Biochemist: A phenylalanine sits in a loop at this site, with several methionines around it. The target is a TfoX N-terminal domain-containing protein from Actinomycetes: MTPEQAELVERVRALIAEEPVVREVSMFGGRSVMVNEKMIVSALRDGGLLVRVDADRHDELLSRPGAMQAEMGPGRDMGPGWIEVSADSVGGDEQLSSWVGMAMDHNRVVTGGRP

The starting binder is a nanobody: EVQLVESGGGLVQPGGSLRLSCAASGFTFSDAAMSWVRQAPGKGLEWIGTILPYDITGYNPSLKSLVTISRDNSKNTLYLQMNSLRAEDTATYYCAATTSSDGDLDYLGMQYWGQGTTVTVSS

Structure prediction before any mutation:
Amino acid sequence: MTPEQAELVERVRALIAEEPVVREVSMFGGRSVMVNEKMIVSALRDGGLLVRVDADRHDELLSRPGAMQAEMGPGRDMGPGWIEVSADSVGGDEQLSSWVGMAMDHNRVVTGGRP
Amino acid sequence: EVQLVESGGGLVQPGGSLRLSCAASGFTFSDAAMSWVRQAPGKGLEWIGTILPYDITGYNPSLKSLVTISRDNSKNTLYLQMNSLRAEDTATYYCAATTSSDGDLDYLGMQYWGQGTTVTVSS
């Protein structure tokens, strides 16, 4: 992990410290955080954050500062519910807490809150 | 040696469905990103979708309602389910892989490719 990734992952851990079933996995240069076996966020190599959110809120959330449509490579749009947030935007604790909170809201719906 | 072998192509009628398979070997399948890509006659490559570990999937938005990608890690096999097929879906369909040691999560290359399987949609 880069120093930027490591620091961001520590901040995410603090925000989800009360969740009972958390795993972290490294894949493709990212550090992904799993709650109840579903990814909520991934810390990217440059310090940005890949976030999984409710697809119905996708267009609304794209209007936030530093938010972008997530891609899996040039021209490979991941579709609604996948947002990449710039490192500058998640550098603020309030912004990070908001994004992680929305990811957890979606996660609880799709997993039923079960380990 | 990495090998990807697609199968299940053939002739299908408009409105029909087809399931393609990709048998993979030579790498740790469960750690890989696996993609489906197609090429219609005389056209460029069109990305269909990519599946990551833990079944995290992204689809080409124009195809999302027509396709489903899945994987069976116990069989080292990638699948593409296609429904409501039309003549414009006639193409060679390729399986591609990116191993965990290559690429970034937001910038995945397609490192290994199969030889493709041909789907023809015609009445």

Structural biologist: That is the target's Phe28, numbering each chain sequentially rather than by an antibody scheme. All structures and outcomes here are computed, so real binding may differ.

Biochemist: Does D106E+Y107L+L108Y, in CDR3, improve or worsen binding?

Structural biologist: It greatly worsens predicted binding. Originally, binder Asp106 lies near the like-charged target Glu84, and Tyr107 rests on target Pro74. Leu108 touches target Phe28 and Met72, its backbone hydrogen-bonding to Met72 and Arg76. The variant has no reliable pose, and no single substitution can be blamed.

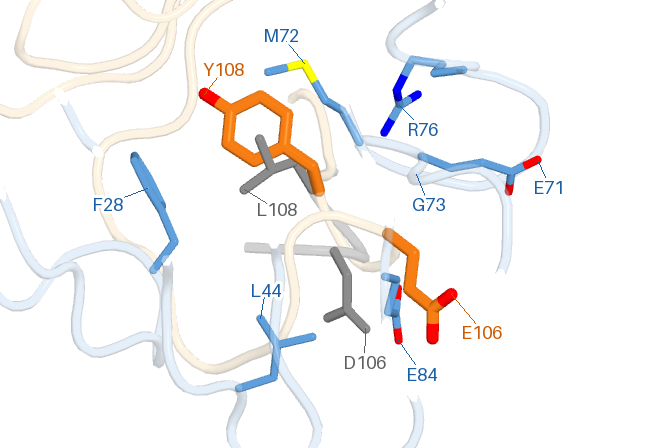
L108Y and D106E are overlaid on the earlier pose, old side chains gray and new orange, with target residues including Phe28, Met72 and Glu84 blue. Dashes in these pictures mark polar contacts in a single prediction; a bond that most other predictions lack is treated as absent in the text.

Biochemist: True or false: G103L+Y107L+L108F binds less tightly than the running best.

Structural biologist: True, it is predicted to bind less tightly. Gly103 only grazes target Phe28, Gly29 and Arg45, while Tyr107 and Leu108 are again replaced. The variant cannot be placed with confidence, leaving the cause open.

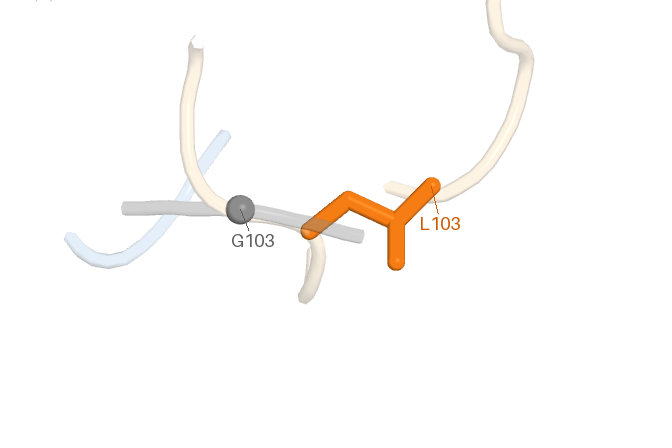
G103L is shown, with no target residue close enough to draw.

Biochemist: I56R+G58E+G103A: keep or toss?

Structural biologist: Toss; modelled binding is far worse. In CDR2, Ile56 nestles against target Met39 and Trp82, and Gly58 skims Met72 and Met78. Charges may suit that greasy surface poorly, but the new pose is uncertain and Gly103 changes too.

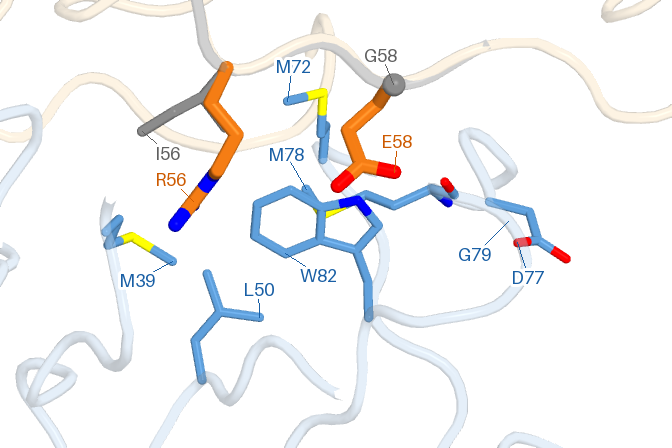
I56R and G58E are overlaid on the earlier pose near target Met39, Met72, Met78 and Trp82.

Biochemist: True or false: T98I+G103V+L108D would favor binding.

Structural biologist: True, by prediction, and it becomes the running best. In CDR3, Ile98 presses against target Phe28, which threonine hardly reaches. Val103 stays peripheral, and Asp108 gives up leucine's contacts, merely brushing target Arg76. Binder Leu52 now meets Phe28 too, and the backbone hydrogen bond to Phe28 passes from binder Leu105 to Ser101. Better enclosure of the ring may outweigh the losses, though this variant isolates nothing.

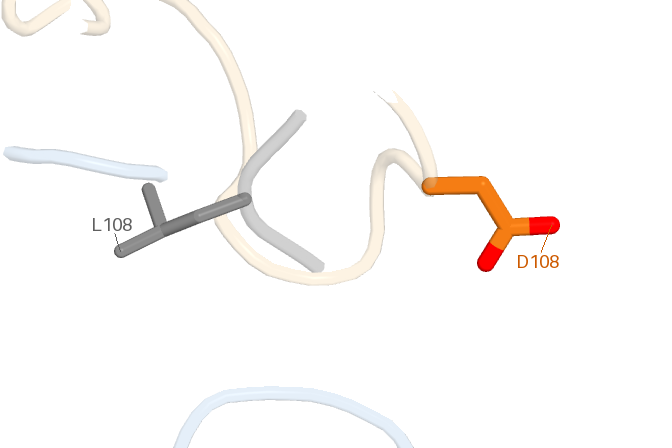
L108D is shown with the old binder overlaid on the new pose and no target residue within drawing range.

Biochemist: Can you tell me whether Y54F improves or worsens binding?

Structural biologist: Neither; the prediction looks neutral, so Tyr54 stays. Both rings lie against target Val25, Met27 and Met34. Phenylalanine loses the hydrogen bond to target Arg23, suggesting that the hydroxyl adds little at this CDR2 position.

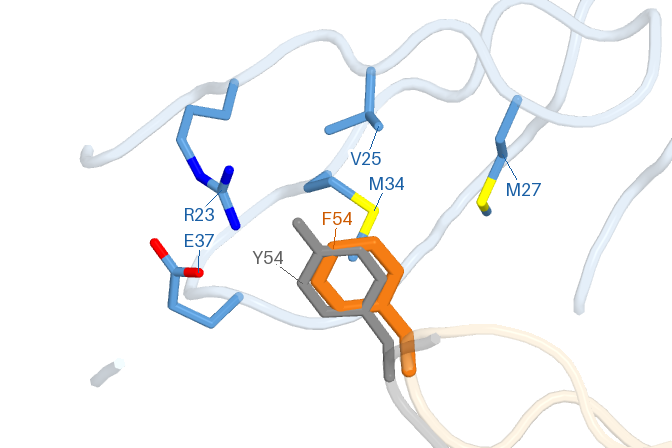
Y54F is shown with target Arg23, Val25, Met27 and Met34.

Biochemist: True or false: D108W binds less tightly than the running best.

Structural biologist: True, weaker binding is expected. Like aspartate, tryptophan only brushes target Arg76, so its bulk apparently buys no useful packing.

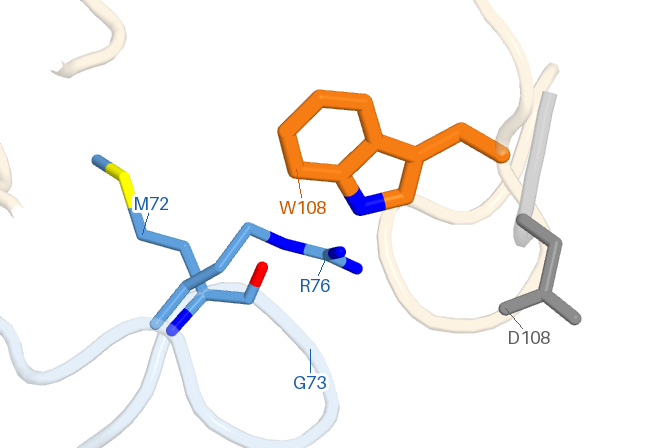
D108W is shown with target Met72, Gly73 and Arg76.

Biochemist: A33S: keep or toss, binding-wise?

Structural biologist: Toss; predicted binding falls sharply. Ala33 in CDR1 sits against target Phe28, and with serine no dependable pose emerges. A hydroxyl may be costly to bury beside that ring.

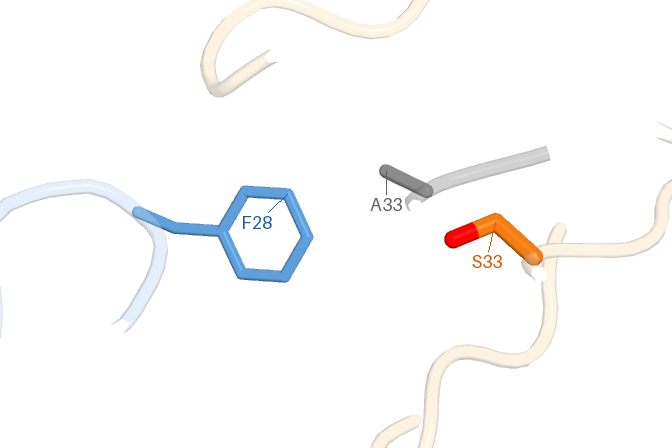
A33S is shown beside target Phe28.

Biochemist: True or false: V103T would favor binding.

Structural biologist: False; it is predicted to disfavor it. Valine lightly touches target Phe28 and Gly29, and the similarly shaped but polar threonine only Phe28. So small a difference hardly explains the result.

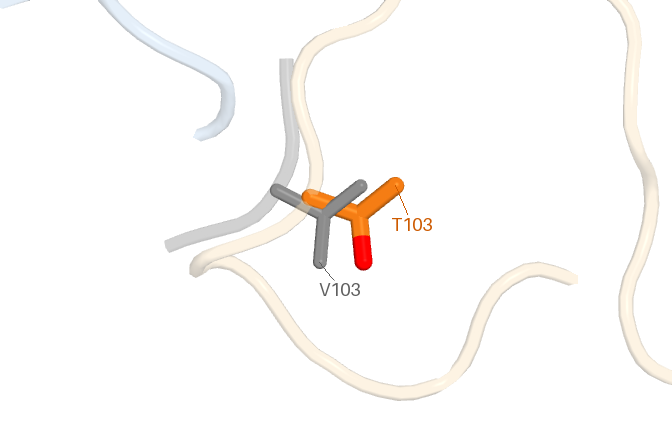
V103T is shown, with no target residue near enough to include.

Biochemist: Does D102G improve or worsen binding?

Structural biologist: It worsens computed binding considerably. Either CDR3 residue just grazes target Arg45, so the contacts offer no explanation. Glycine might make the loop too flexible.

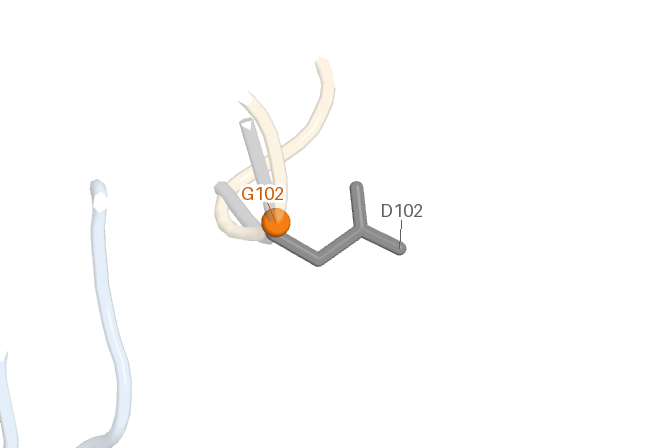
D102G appears without any target residue in drawing range.

Biochemist: True or false: T57M+S100Y+L105V binds less tightly than the running best.

Structural biologist: True, according to the prediction. Position 57 stays marginal to target Met72 and Met78, and Val105 retains leucine's contact with Phe28. Tyr100 settles against target Met27 and Phe28, where serine scarcely reaches Phe28, and binder Asp55 gains a salt bridge to target Lys38. These added contacts leave the decline unexplained.

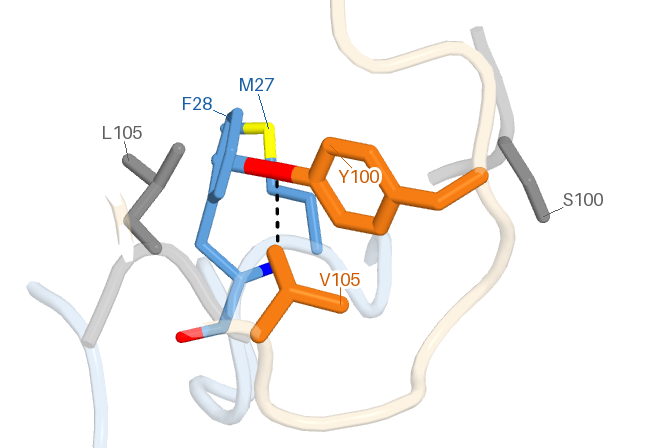
L105V and S100Y are shown near target Met27 and Phe28, with the old binder overlaid on the new pose.

Biochemist: A32V: keep or toss?

Structural biologist: Toss; modelled binding worsens. Both side chains at this CDR1 position only skim target Phe28, so the contacts give no clear reason.

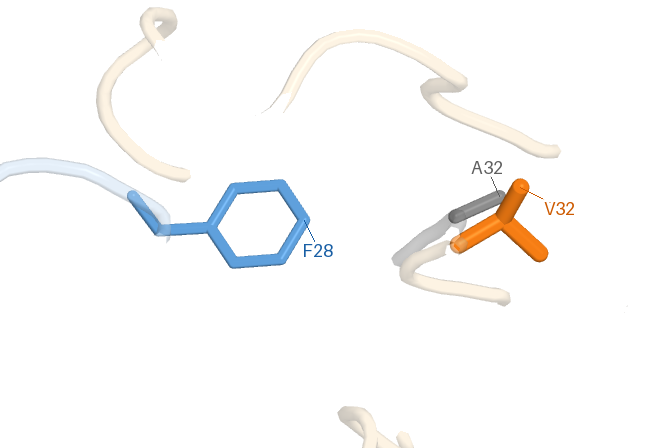
A32V is shown with target Phe28.

Biochemist: True or false: S100F would favor binding.

Structural biologist: False; it is expected to disfavor binding strongly. Like serine, this phenylalanine in CDR3 hardly meets target Phe28. It may add greasy surface with nothing to cover it.

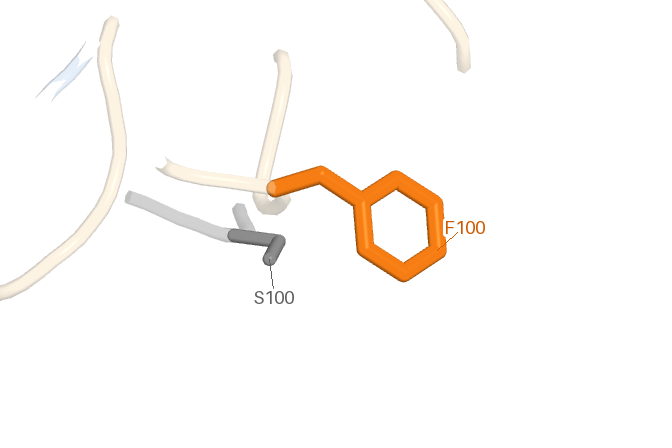
S100F is shown, with no target residue close enough to appear.

Biochemist: Does S100D improve or worsen binding?

Structural biologist: It improves predicted binding and joins the running best. Asp100 still only brushes target Phe28, but binder Asp102 gains a hydrogen bond to target Arg45 involving the backbone. A small polar residue may set the loop better than the aromatics tried here.

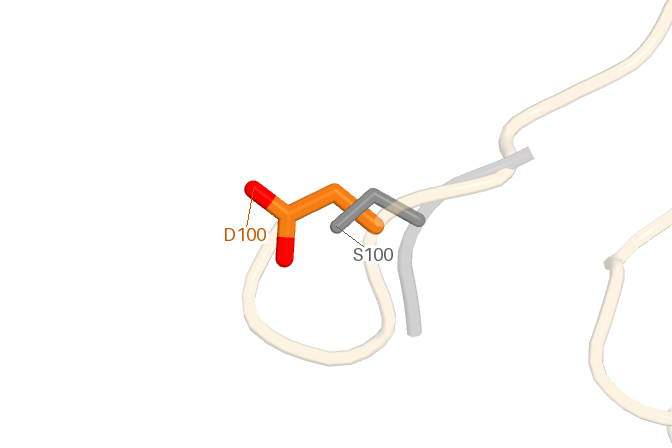
S100D appears with no target residue near enough to draw.

Biochemist: True or false: the reversion I98T binds less tightly than the running best.

Structural biologist: True, far less tightly in the prediction. Packing against target Phe28 dwindles to a graze, and Asp102 loses its bond to target Arg45. New contacts, including a salt bridge from binder Lys64 to target Asp77, do not compensate. This isolates Ile98 as valuable, probably because it covers the ring.

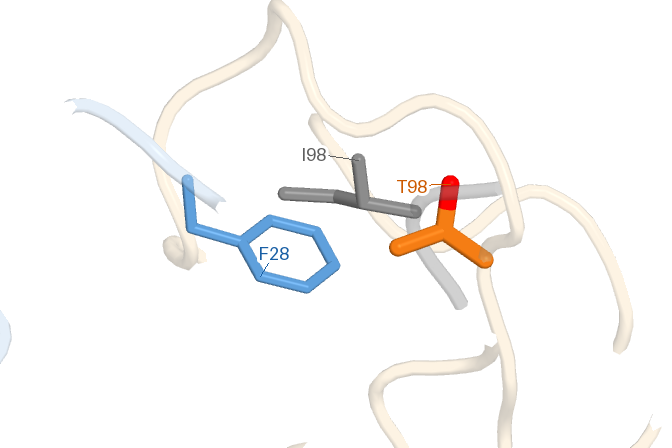
I98T is shown beside target Phe28.

Biochemist: S101I+D104L+Y107W: keep or toss?

Structural biologist: Toss; computed binding is much worse. Ile101 keeps the backbone bond to target Phe28 but leans on Met27 instead. Leu104 still touches target Arg45, without aspartate's salt bridge, and Trp107 meets target Arg76 more fully than tyrosine. Hydrogen bonds from binder Thr50 to target Arg76 and binder Tyr59 to target Asp77 also vanish. The polar losses may be responsible, but the substitutions cannot be separated.

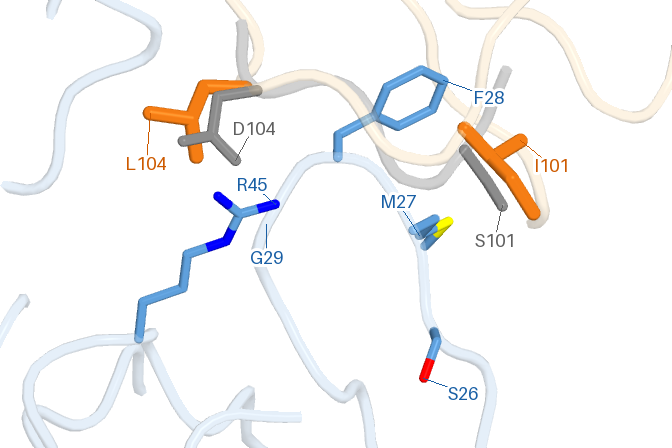
S101I and D104L are shown with target Met27, Phe28 and Arg45.

Biochemist: True or false: relative to the running best, T57V would favor binding.

Structural biologist: False; predicted binding weakens. In CDR2, threonine skims target Met72, Asp77 and Met78, whereas valine skims Met72 and Trp82. Some packing appears elsewhere, but binder Thr50 and Asp102 lose their hydrogen bonds to target Arg76 and Arg45, which may explain the cost.

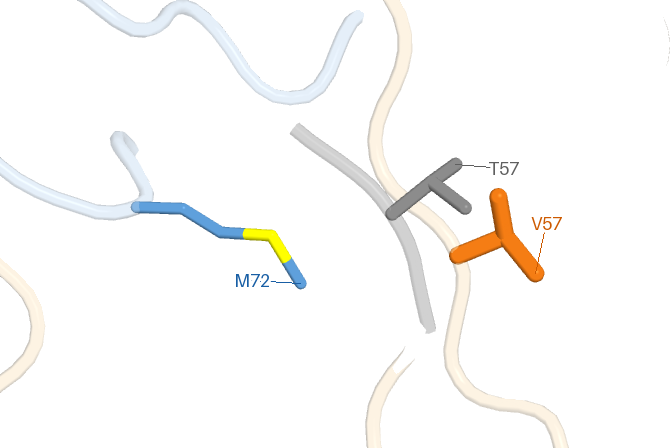
T57V is shown with target Met72.

Biochemist: Which design is best overall?

Structural biologist: The one carrying T98I+S100D+G103V+L108D. It is predicted to bind far better than the start, with moderate confidence in its interface: EVQLVESGGGLVQPGGSLRLSCAASGFTFSDAAMSWVRQAPGKGLEWIGTILPYDITGYNPSLKSLVTISRDNSKNTLYLQMNSLRAEDTATYYCAAITDSDVDLDYDGMQYWGQGTTVTVSS

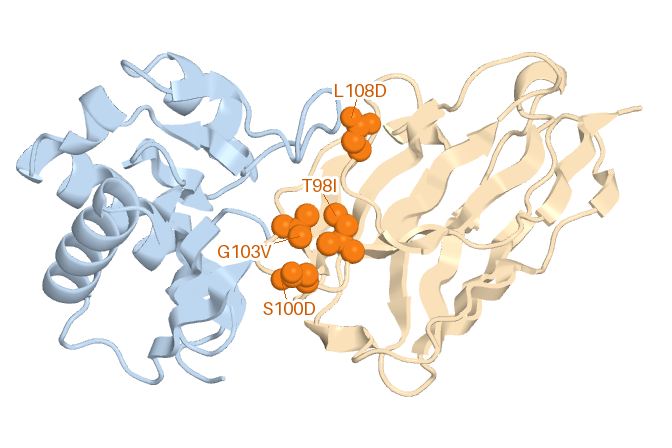
The final complex shows the target pale blue, the binder pale orange, and the side chains changed by T98I+S100D+G103V+L108D as orange spheres.

Biochemist: What does this target want from a binder?

Structural biologist: The predictions favor a hydrophobic enclosure for target Phe28, built from the binder's small Ala33 along with Leu52, Pro53, Ile98 and Leu105. An aromatic at binder position 54 covers target Met27 and Met34, while aliphatic Ile56 meets Met27, Met39 and Trp82.

Polar links surround that core. Binder Ser101 and Tyr59 pair backbones with target Phe28 and Asp77, binder Thr50 hydrogen-bonds to target Arg76, and binder Asp102 and Asp104 engage target Arg45, the latter through a salt bridge. Aspartate at 100 and valine at 103 are also favored, despite little direct contact.

In the binder, the predictions argue against hydroxyl side chains at 33, 98 or 103, aromatics at 100 or 108, glycine at 102, and valine at 32 or 57. Charges at 56 and 58 and removal of Asp104 look risky too, although that evidence comes only from combined substitutions.